The target is the hydrogenase maturation factor HypA from Synechococcus sp.

Target sequence: MHETDMTRALIQTLRDWWQSQPGQPQIARVHLVVGQFTCVEPASLTFAYAAQTQGTFLQGSQLVIRETPLIAYCHPCGQEYKPEIGRRYACPNCGSPMEEIRSGRELKIDYIEIDYIECSTNFTPPAQPEVA

Starting nanobody, numbered sequentially along its chain: QVQLQESGGGSVQPGGSLTLSCAASGYISDIYRIGWFRQAPGKENEGVAAIRLDNNAPTYADSVKGRFTISRDNAKDTVYLRMNSLKPEDTAIYYCASRRRYVSLDEPAGYWGQGTQVTVSS

In silico complex, binder last:
Amino acid sequence: MHETDMTRALIQTLRDWWQSQPGQPQIARVHLVVGQFTCVEPASLTFAYAAQTQGTFLQGSQLVIRETPLIAYCHPCGQEYKPEIGRRYACPNCGSPMEEIRSGRELKIDYIEIDYIECSTNFTPPAQPEVA
Amino acid sequence: QVQLQESGGGSVQPGGSLTLSCAASGYISDIYRIGWFRQAPGKENEGVAAIRLDNNAPTYADSVKGRFTISRDNAKDTVYLRMNSLKPEDTAIYYCASRRRYVSLDEPAGYWGQGTQVTVSS
């Protein structure tokens, strides 16, 4: 359910970028970074992406996901630790509450791959350049 | 930012030859393909030829195969289009265009120049 809404936002971000480009680049892969503390299930996100991209400018593209671990920093102890997601978030050494997250909140597009067919002259330019 | 500058256009009689140049400057390490497209008055843009920068593999439109040759000077960031056996139908504005393979969303997918006129007339 949250994956469906997140996928919709992801596709809109890609559409906005794609519409601003001179030409009509074909997107082959979308590389996404997803943190453990986002409560996002990569397999569910991939499934929602495949379903929502049918019949769109993203038809046939793949979502490639890299997960990042939840890592927090304990200021009193001066060190990183891994909270137990769903159980204990406080520092295991001193009990200080989790206040600084160093990794695990990411939900972002890292980069995309553009597909070019090597034996084709599908070098289709835009009607006019719109670069500012 | 990448900038492309075309040169080498002009007027020539049918059967003549011209060589177009596309000089690339700026952050060109991310460019995957450089190629040429053309637009004749009243016609849609047509891809002409392209070259992959990772392996120098050329591709050509059927309408120019055997007459045009695309090449690259590895020591300079310059791509050439040698046009032989020119026909009146080749009359157009020729644009150099570039494409990236890997793109972050704060970057464009590619760049293109302002064009150079080629006129083939009796």

The structures and binding effects described here are a model's predictions, presumably reasonable, and none was measured.

## Design 1: V103I/L105D

With V103I/L105D in CDR3, predicted binding was far weaker, and the starting nanobody remained the working design. Its Val103 had rested against HypA Trp17 and paired backbone to backbone with HypA Ile112, while Leu105 sat among the target's Leu14, Trp17, Ile109 and Ile112. The variant could not be placed reliably. Burying a carboxylate in that hydrophobic patch was the likelier problem, although Ile103 may have contributed.

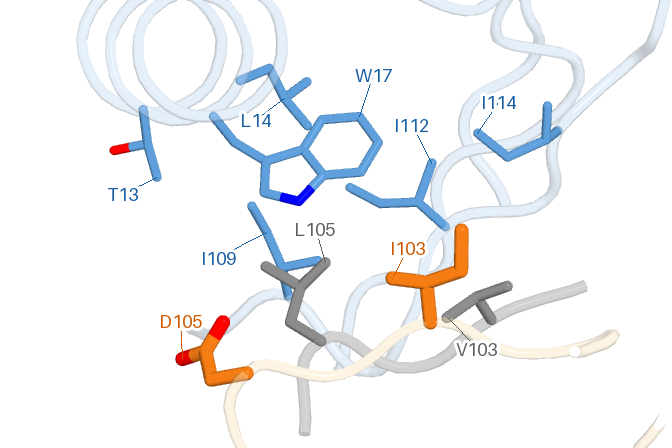
V103I/L105D near HypA Leu14, Trp17, Ile109 and Ile112, with old side chains gray, new ones orange and target residues blue. The close-ups each come from a single predicted structure, whose polar contacts are dashed; the discussion ignores those that don't recur across predictions.

## Design 2: R100L/P108Y

The CDR3 pair R100L/P108Y was favored by the calculation and became the working design. Leu100 kept the backbone hydrogen bond to HypA Tyr116. Where Pro108 had only grazed HypA Gln21, tyrosine lay against both Gln21 and Pro22, and binder Val103 now also nestled against the target's Ile112 and Ile114. A few contacts elsewhere lapsed. Aromatic rings sit well against proline, a plausible source of the gain, though neither replacement was tested alone.

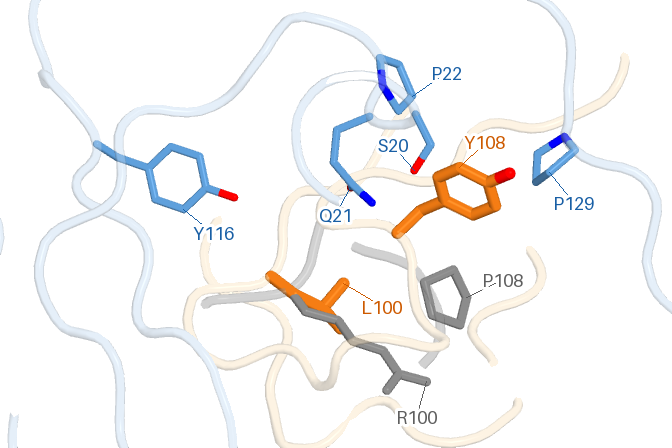
R100L/P108Y with HypA Gln21, Pro22 and Tyr116.

## Design 3: R101Y/Y102W

R101Y/Y102W, also in CDR3, was expected to hurt badly and was dropped. Arg101 had paired its backbone with HypA Ile114, and Tyr102 had covered the target's Tyr111 and Glu113. No dependable arrangement emerged for the variant. Perhaps the new rings could not be accommodated while the loop lay along this target strand.

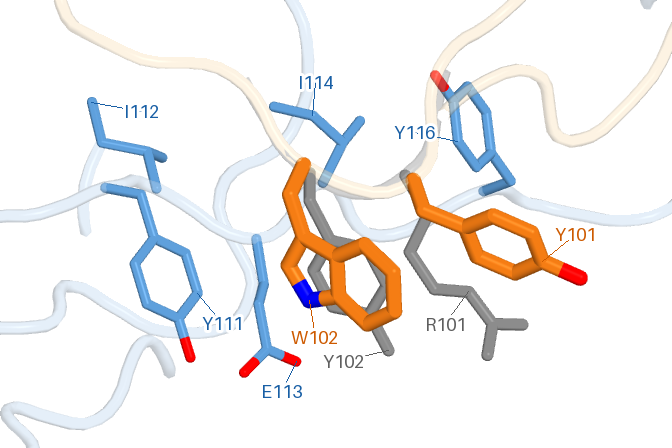
R101Y/Y102W beside HypA Tyr111, Glu113 and Ile114.

## Design 4: G35L/A97F

Combining G35L in CDR1 with A97F in CDR3 left predicted binding about the same, so the working design stood. Leu35 made fuller contact with HypA Phe123 than glycine had, while Phe97 exchanged Phe123 for Pro126. Binder Phe37 also reached Pro126, but Arg99 lost Phe123 and Val103 lost its packing against HypA Ile112. The added bulk seemed merely to redistribute contacts.

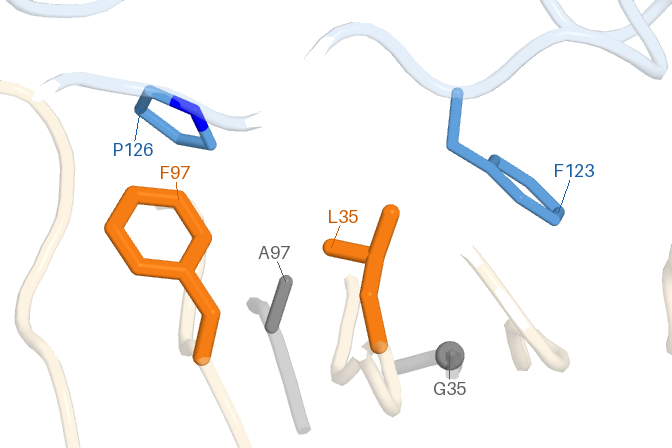
G35L/A97F with HypA Phe123 and Pro126.

## Design 5: R33K/R101Y

The calculation strongly disfavored R33K/R101Y, and it was discarded. Arg33 in CDR1 had only skimmed HypA Ile117, Glu118 and Phe123, whereas Arg101 belonged to the backbone pairing with Ile114. Again the model found no trustworthy placement. Tyr101, shared with design 3, was the natural suspect, though it never appeared alone.

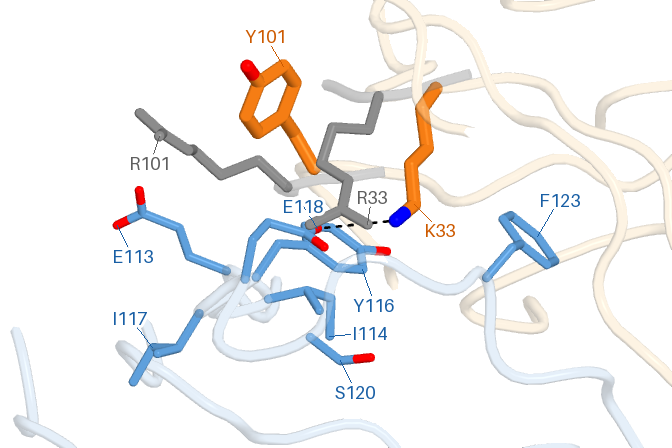
R33K/R101Y near HypA Ile114, Ile117, Glu118 and Phe123.

## Design 6: R99Y/Y102R

Predicted binding was stronger with R99Y/Y102R, and both CDR3 replacements joined the working design. Tyr99 kept arginine's contact with HypA Tyr116, traded Phe123 for Pro126, and hydrogen-bonded to the backbone of Thr124. Arg102 still lay against the target's Tyr111 but gave up Glu113. Binder Tyr108 and Gly110 also engaged HypA Ala127, the latter through backbone pairing. A better hold on the target's C-terminal stretch may have explained the gain.

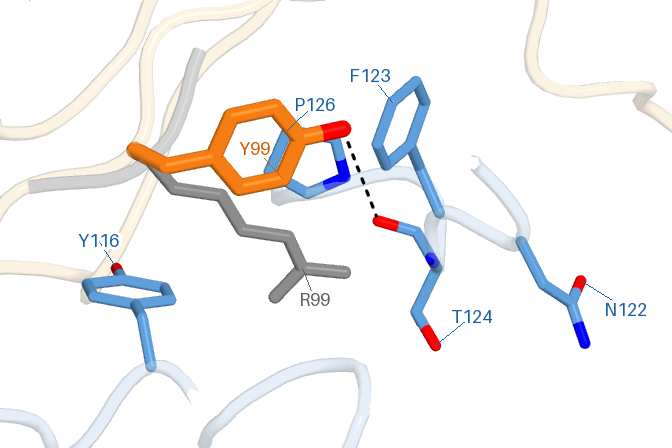
R99Y with HypA Tyr116, Phe123, Thr124 and Pro126.

## Design 7: R33G/T59Y

R33G in CDR1 together with T59Y in CDR2 was expected to hurt, and neither was kept. Glycine lost Arg33's light touch on HypA Tyr116 and Phe123, and Tyr59 merely brushed Glu118 where threonine had brushed Thr121. Binder Tyr108, Gly110 and Trp112 all let go of HypA Ala127, suggesting an indirect cost.

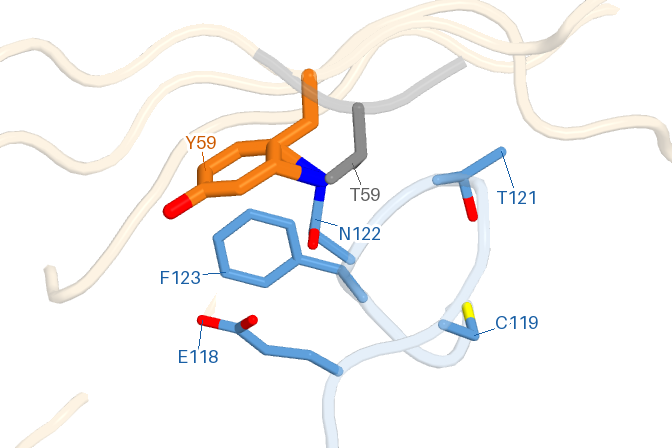
T59Y near HypA Glu118 and Thr121.

## Design 8: R33G/D106R

R33G/D106R gave weaker predicted binding and was set aside. Position 106 in CDR3 made no lasting target contact as either aspartate or arginine. Gly33 again fell out of reach, and binder Tyr108 and Gly110 again lost HypA Ala127. The repetition pointed toward R33G, perhaps because Arg33 supported the neighboring loop or because glycine loosened the backbone.

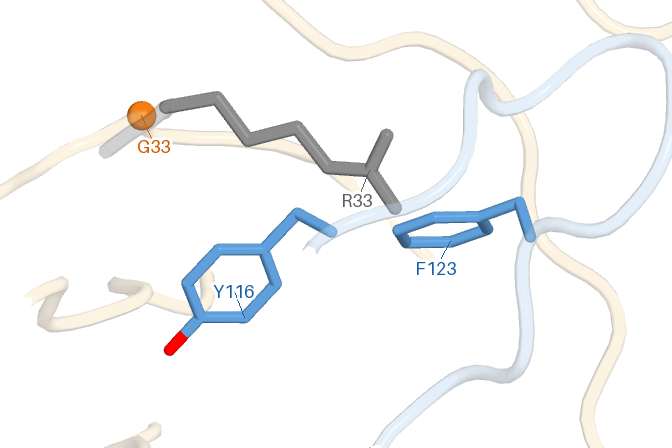
R33G with HypA Tyr116 and Phe123.

## Design 9: R101K/G110V

The calculation favored R101K/G110V in CDR3, making this the working design. Lys101 preserved the backbone pairing with HypA Ile114 and, though still positive, no longer showed arginine's close approach to the target's Arg29. Val110 surrendered glycine's backbone bond to HypA Ala127 and only grazed Pro22. Tyr99 also lost its bond to HypA Thr124, and Leu105 its contact with Ile112. Reduced charge repulsion may have helped, but the contacts explained this result poorly.

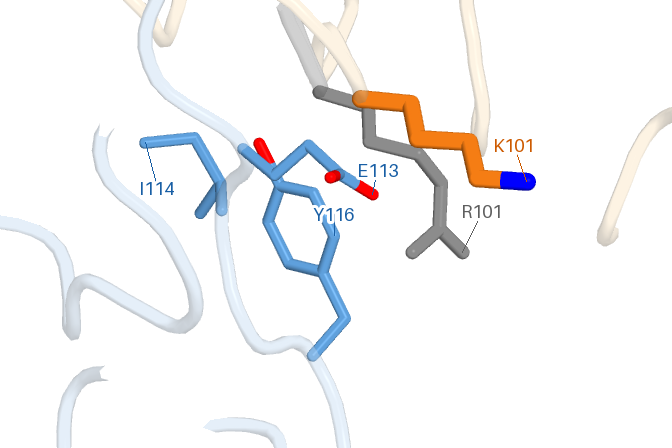
R101K beside HypA Glu113, Ile114 and Tyr116.

## Design 10: Y32W/Y99H

Y32W/Y99H, spanning CDR1 and CDR3, weakened predicted binding and was not retained. Both new rings met HypA Tyr116, as the tyrosines had, and binder His99 and Arg33 gained contact with Phe123. The contacts offered no clear reason for the decline, and either replacement could have caused it.

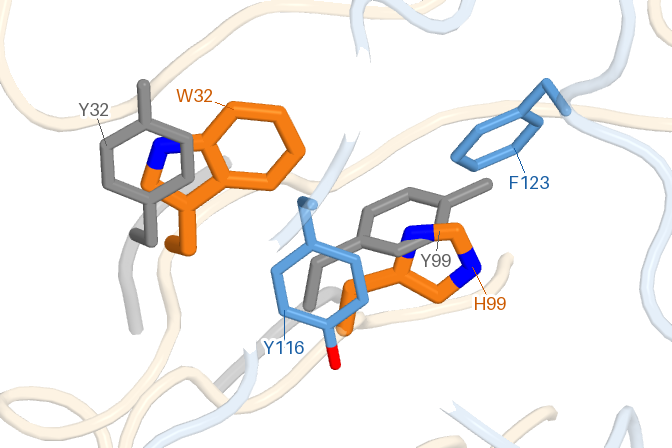
Y32W/Y99H with HypA Tyr116 and Phe123.

## Design 11: S104T/L105P

The CDR3 pair S104T/L105P was essentially neutral in the calculation, leaving the working design unchanged. Thr104, like serine, sat at the fringe of HypA Trp17, Asp110 and Tyr111. Pro105 held on to the target's Ile109 but lost Trp17, and Val103 slipped off Ile114. Set against design 1, this suggested that position 105 could accept a smaller nonpolar residue more readily than a negative charge.

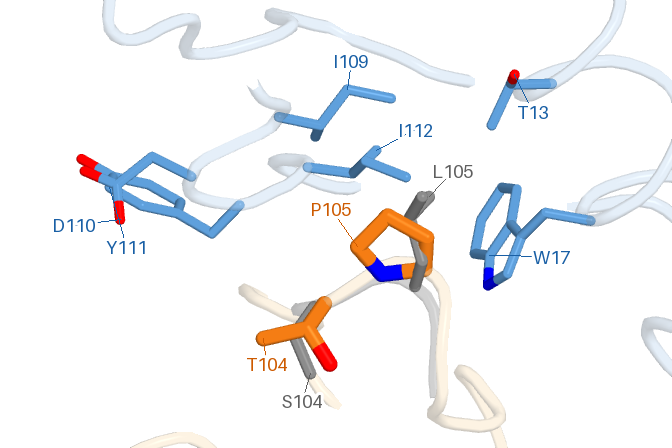
S104T/L105P with HypA Trp17, Ile109, Asp110 and Tyr111.

## Design 12: Y99L/L100H

Y99L/L100H in CDR3 was expected neither to help nor to hurt, and was not adopted. Leu99 retained HypA Tyr116 and added Phe123, so an aromatic ring seemed dispensable here. His100 made the same hydrogen bond to Tyr116 as leucine had, understandably, since it came from the binder's backbone.

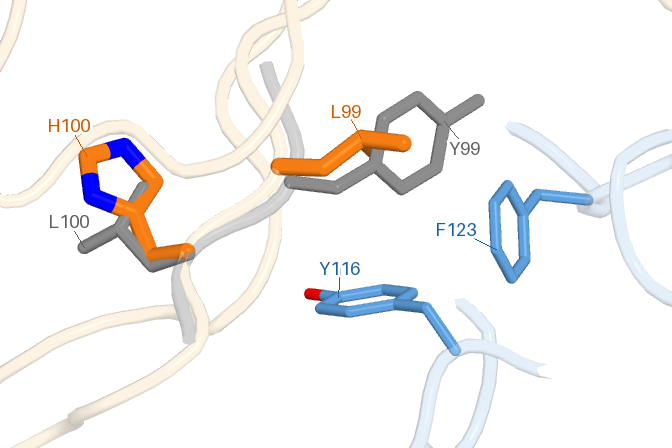
Y99L/L100H with HypA Tyr116 and Phe123.

## Design 13: R33A/Y108S

R33A/Y108S was disfavored by the calculation and dropped. Ala33 lost arginine's slight contact with HypA Tyr116 and Cys119, and Ser108 only skimmed Gln21 where tyrosine had covered Pro22. The nanobody shifted: Leu105 regained the target's Leu14 and Ile112, but Glu107 lost its backbone bond to Gln21. Trimming either large side chain could have unsettled the fit.

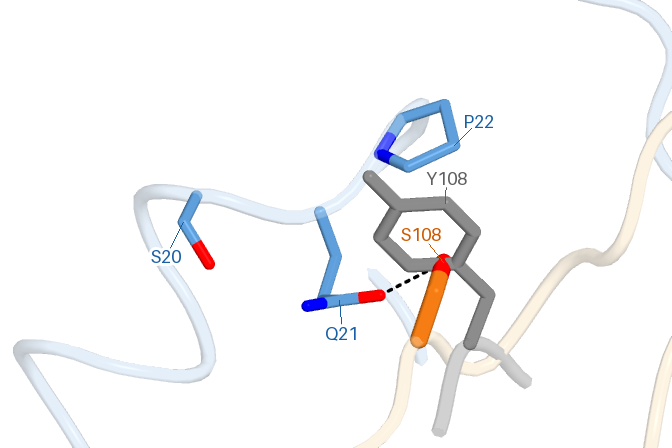
Y108S near HypA Ser20, Gln21 and Pro22.

## Design 14: L100I/L105I

Predicted binding hardly moved with L100I/L105I in CDR3, and the leucines stayed. Ile100 maintained the backbone bond to HypA Tyr116. Ile105 kept the target's Trp17 and Ile109 and also reached Thr13. Both sites appeared tolerant of this change in branching.

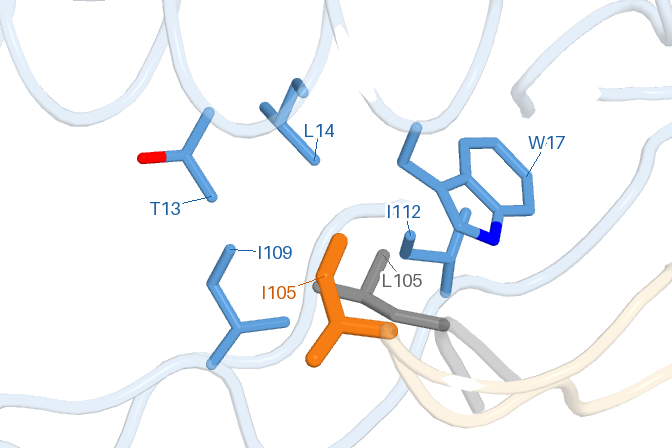
L105I with HypA Thr13, Trp17 and Ile109.

## Design 15: Y99T/Y108W

With Y99T/Y108W in CDR3, predicted binding was much weaker, and the working design stood. Thr99 still met HypA Tyr116, Trp108 kept Pro22 and added Pro129, and framework Phe37 regained the target's Phe123. These contacts did not account for so large a drop. Threonine may have filled its space poorly, or tryptophan may have been too bulky.

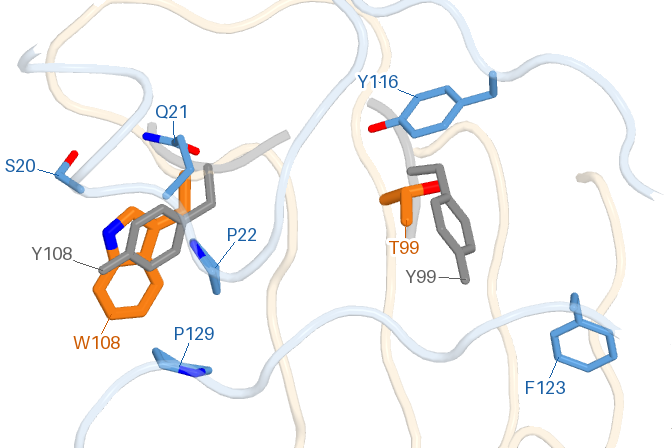
Y99T/Y108W with HypA Pro22, Tyr116, Phe123 and Pro129.

## The best design

Design 9 was the best overall, carrying R99Y/R100L/R101K/Y102R/P108Y/G110V, all in CDR3. Its predicted binding was far stronger than the starting nanobody's, with moderate confidence in the modelled interface.

Final sequence: QVQLQESGGGSVQPGGSLTLSCAASGYISDIYRIGWFRQAPGKENEGVAAIRLDNNAPTYADSVKGRFTISRDNAKDTVYLRMNSLKPEDTAIYYCASYLKRVSLDEYAVYWGQGTQVTVSS

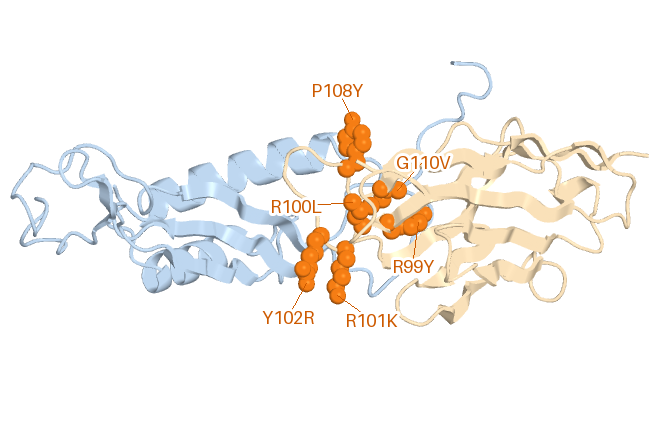
The whole final complex, with HypA pale blue, the nanobody pale orange and side chains that differ from the start as orange spheres.

## What HypA wants from a binder

The predictions favored a CDR3 laid along the target's Ile109 to Ile114 strand, with backbone pairing from binder positions 101 and 103 to Ile114 and Ile112. Nonpolar side chains suited the patch between that strand and the Trp17 helix: valine at 103, and leucine, isoleucine or proline at 105. Lysine at 101 and arginine at 102 each came in with a favored pair.

Around this core, the preferred design set Tyr32 and Tyr99 against HypA Tyr116, with leucine an apparent alternative at 99. Position 100 bonded through its backbone and accepted varied side chains. Binder Tyr108 covered the target's Pro22, the backbones of Glu107 and Ala109 bonded to Gln21, and Phe37 rested on Pro125.

The calculations argued against aspartate at 105, tyrosine at 101, and replacing Arg33 or Tyr108, although each warning came from paired replacements. Added contact with HypA Phe123 never accompanied a predicted gain, so preserving the strand pairing and its hydrophobic neighbors looked more useful than adding bulk toward the target's tail.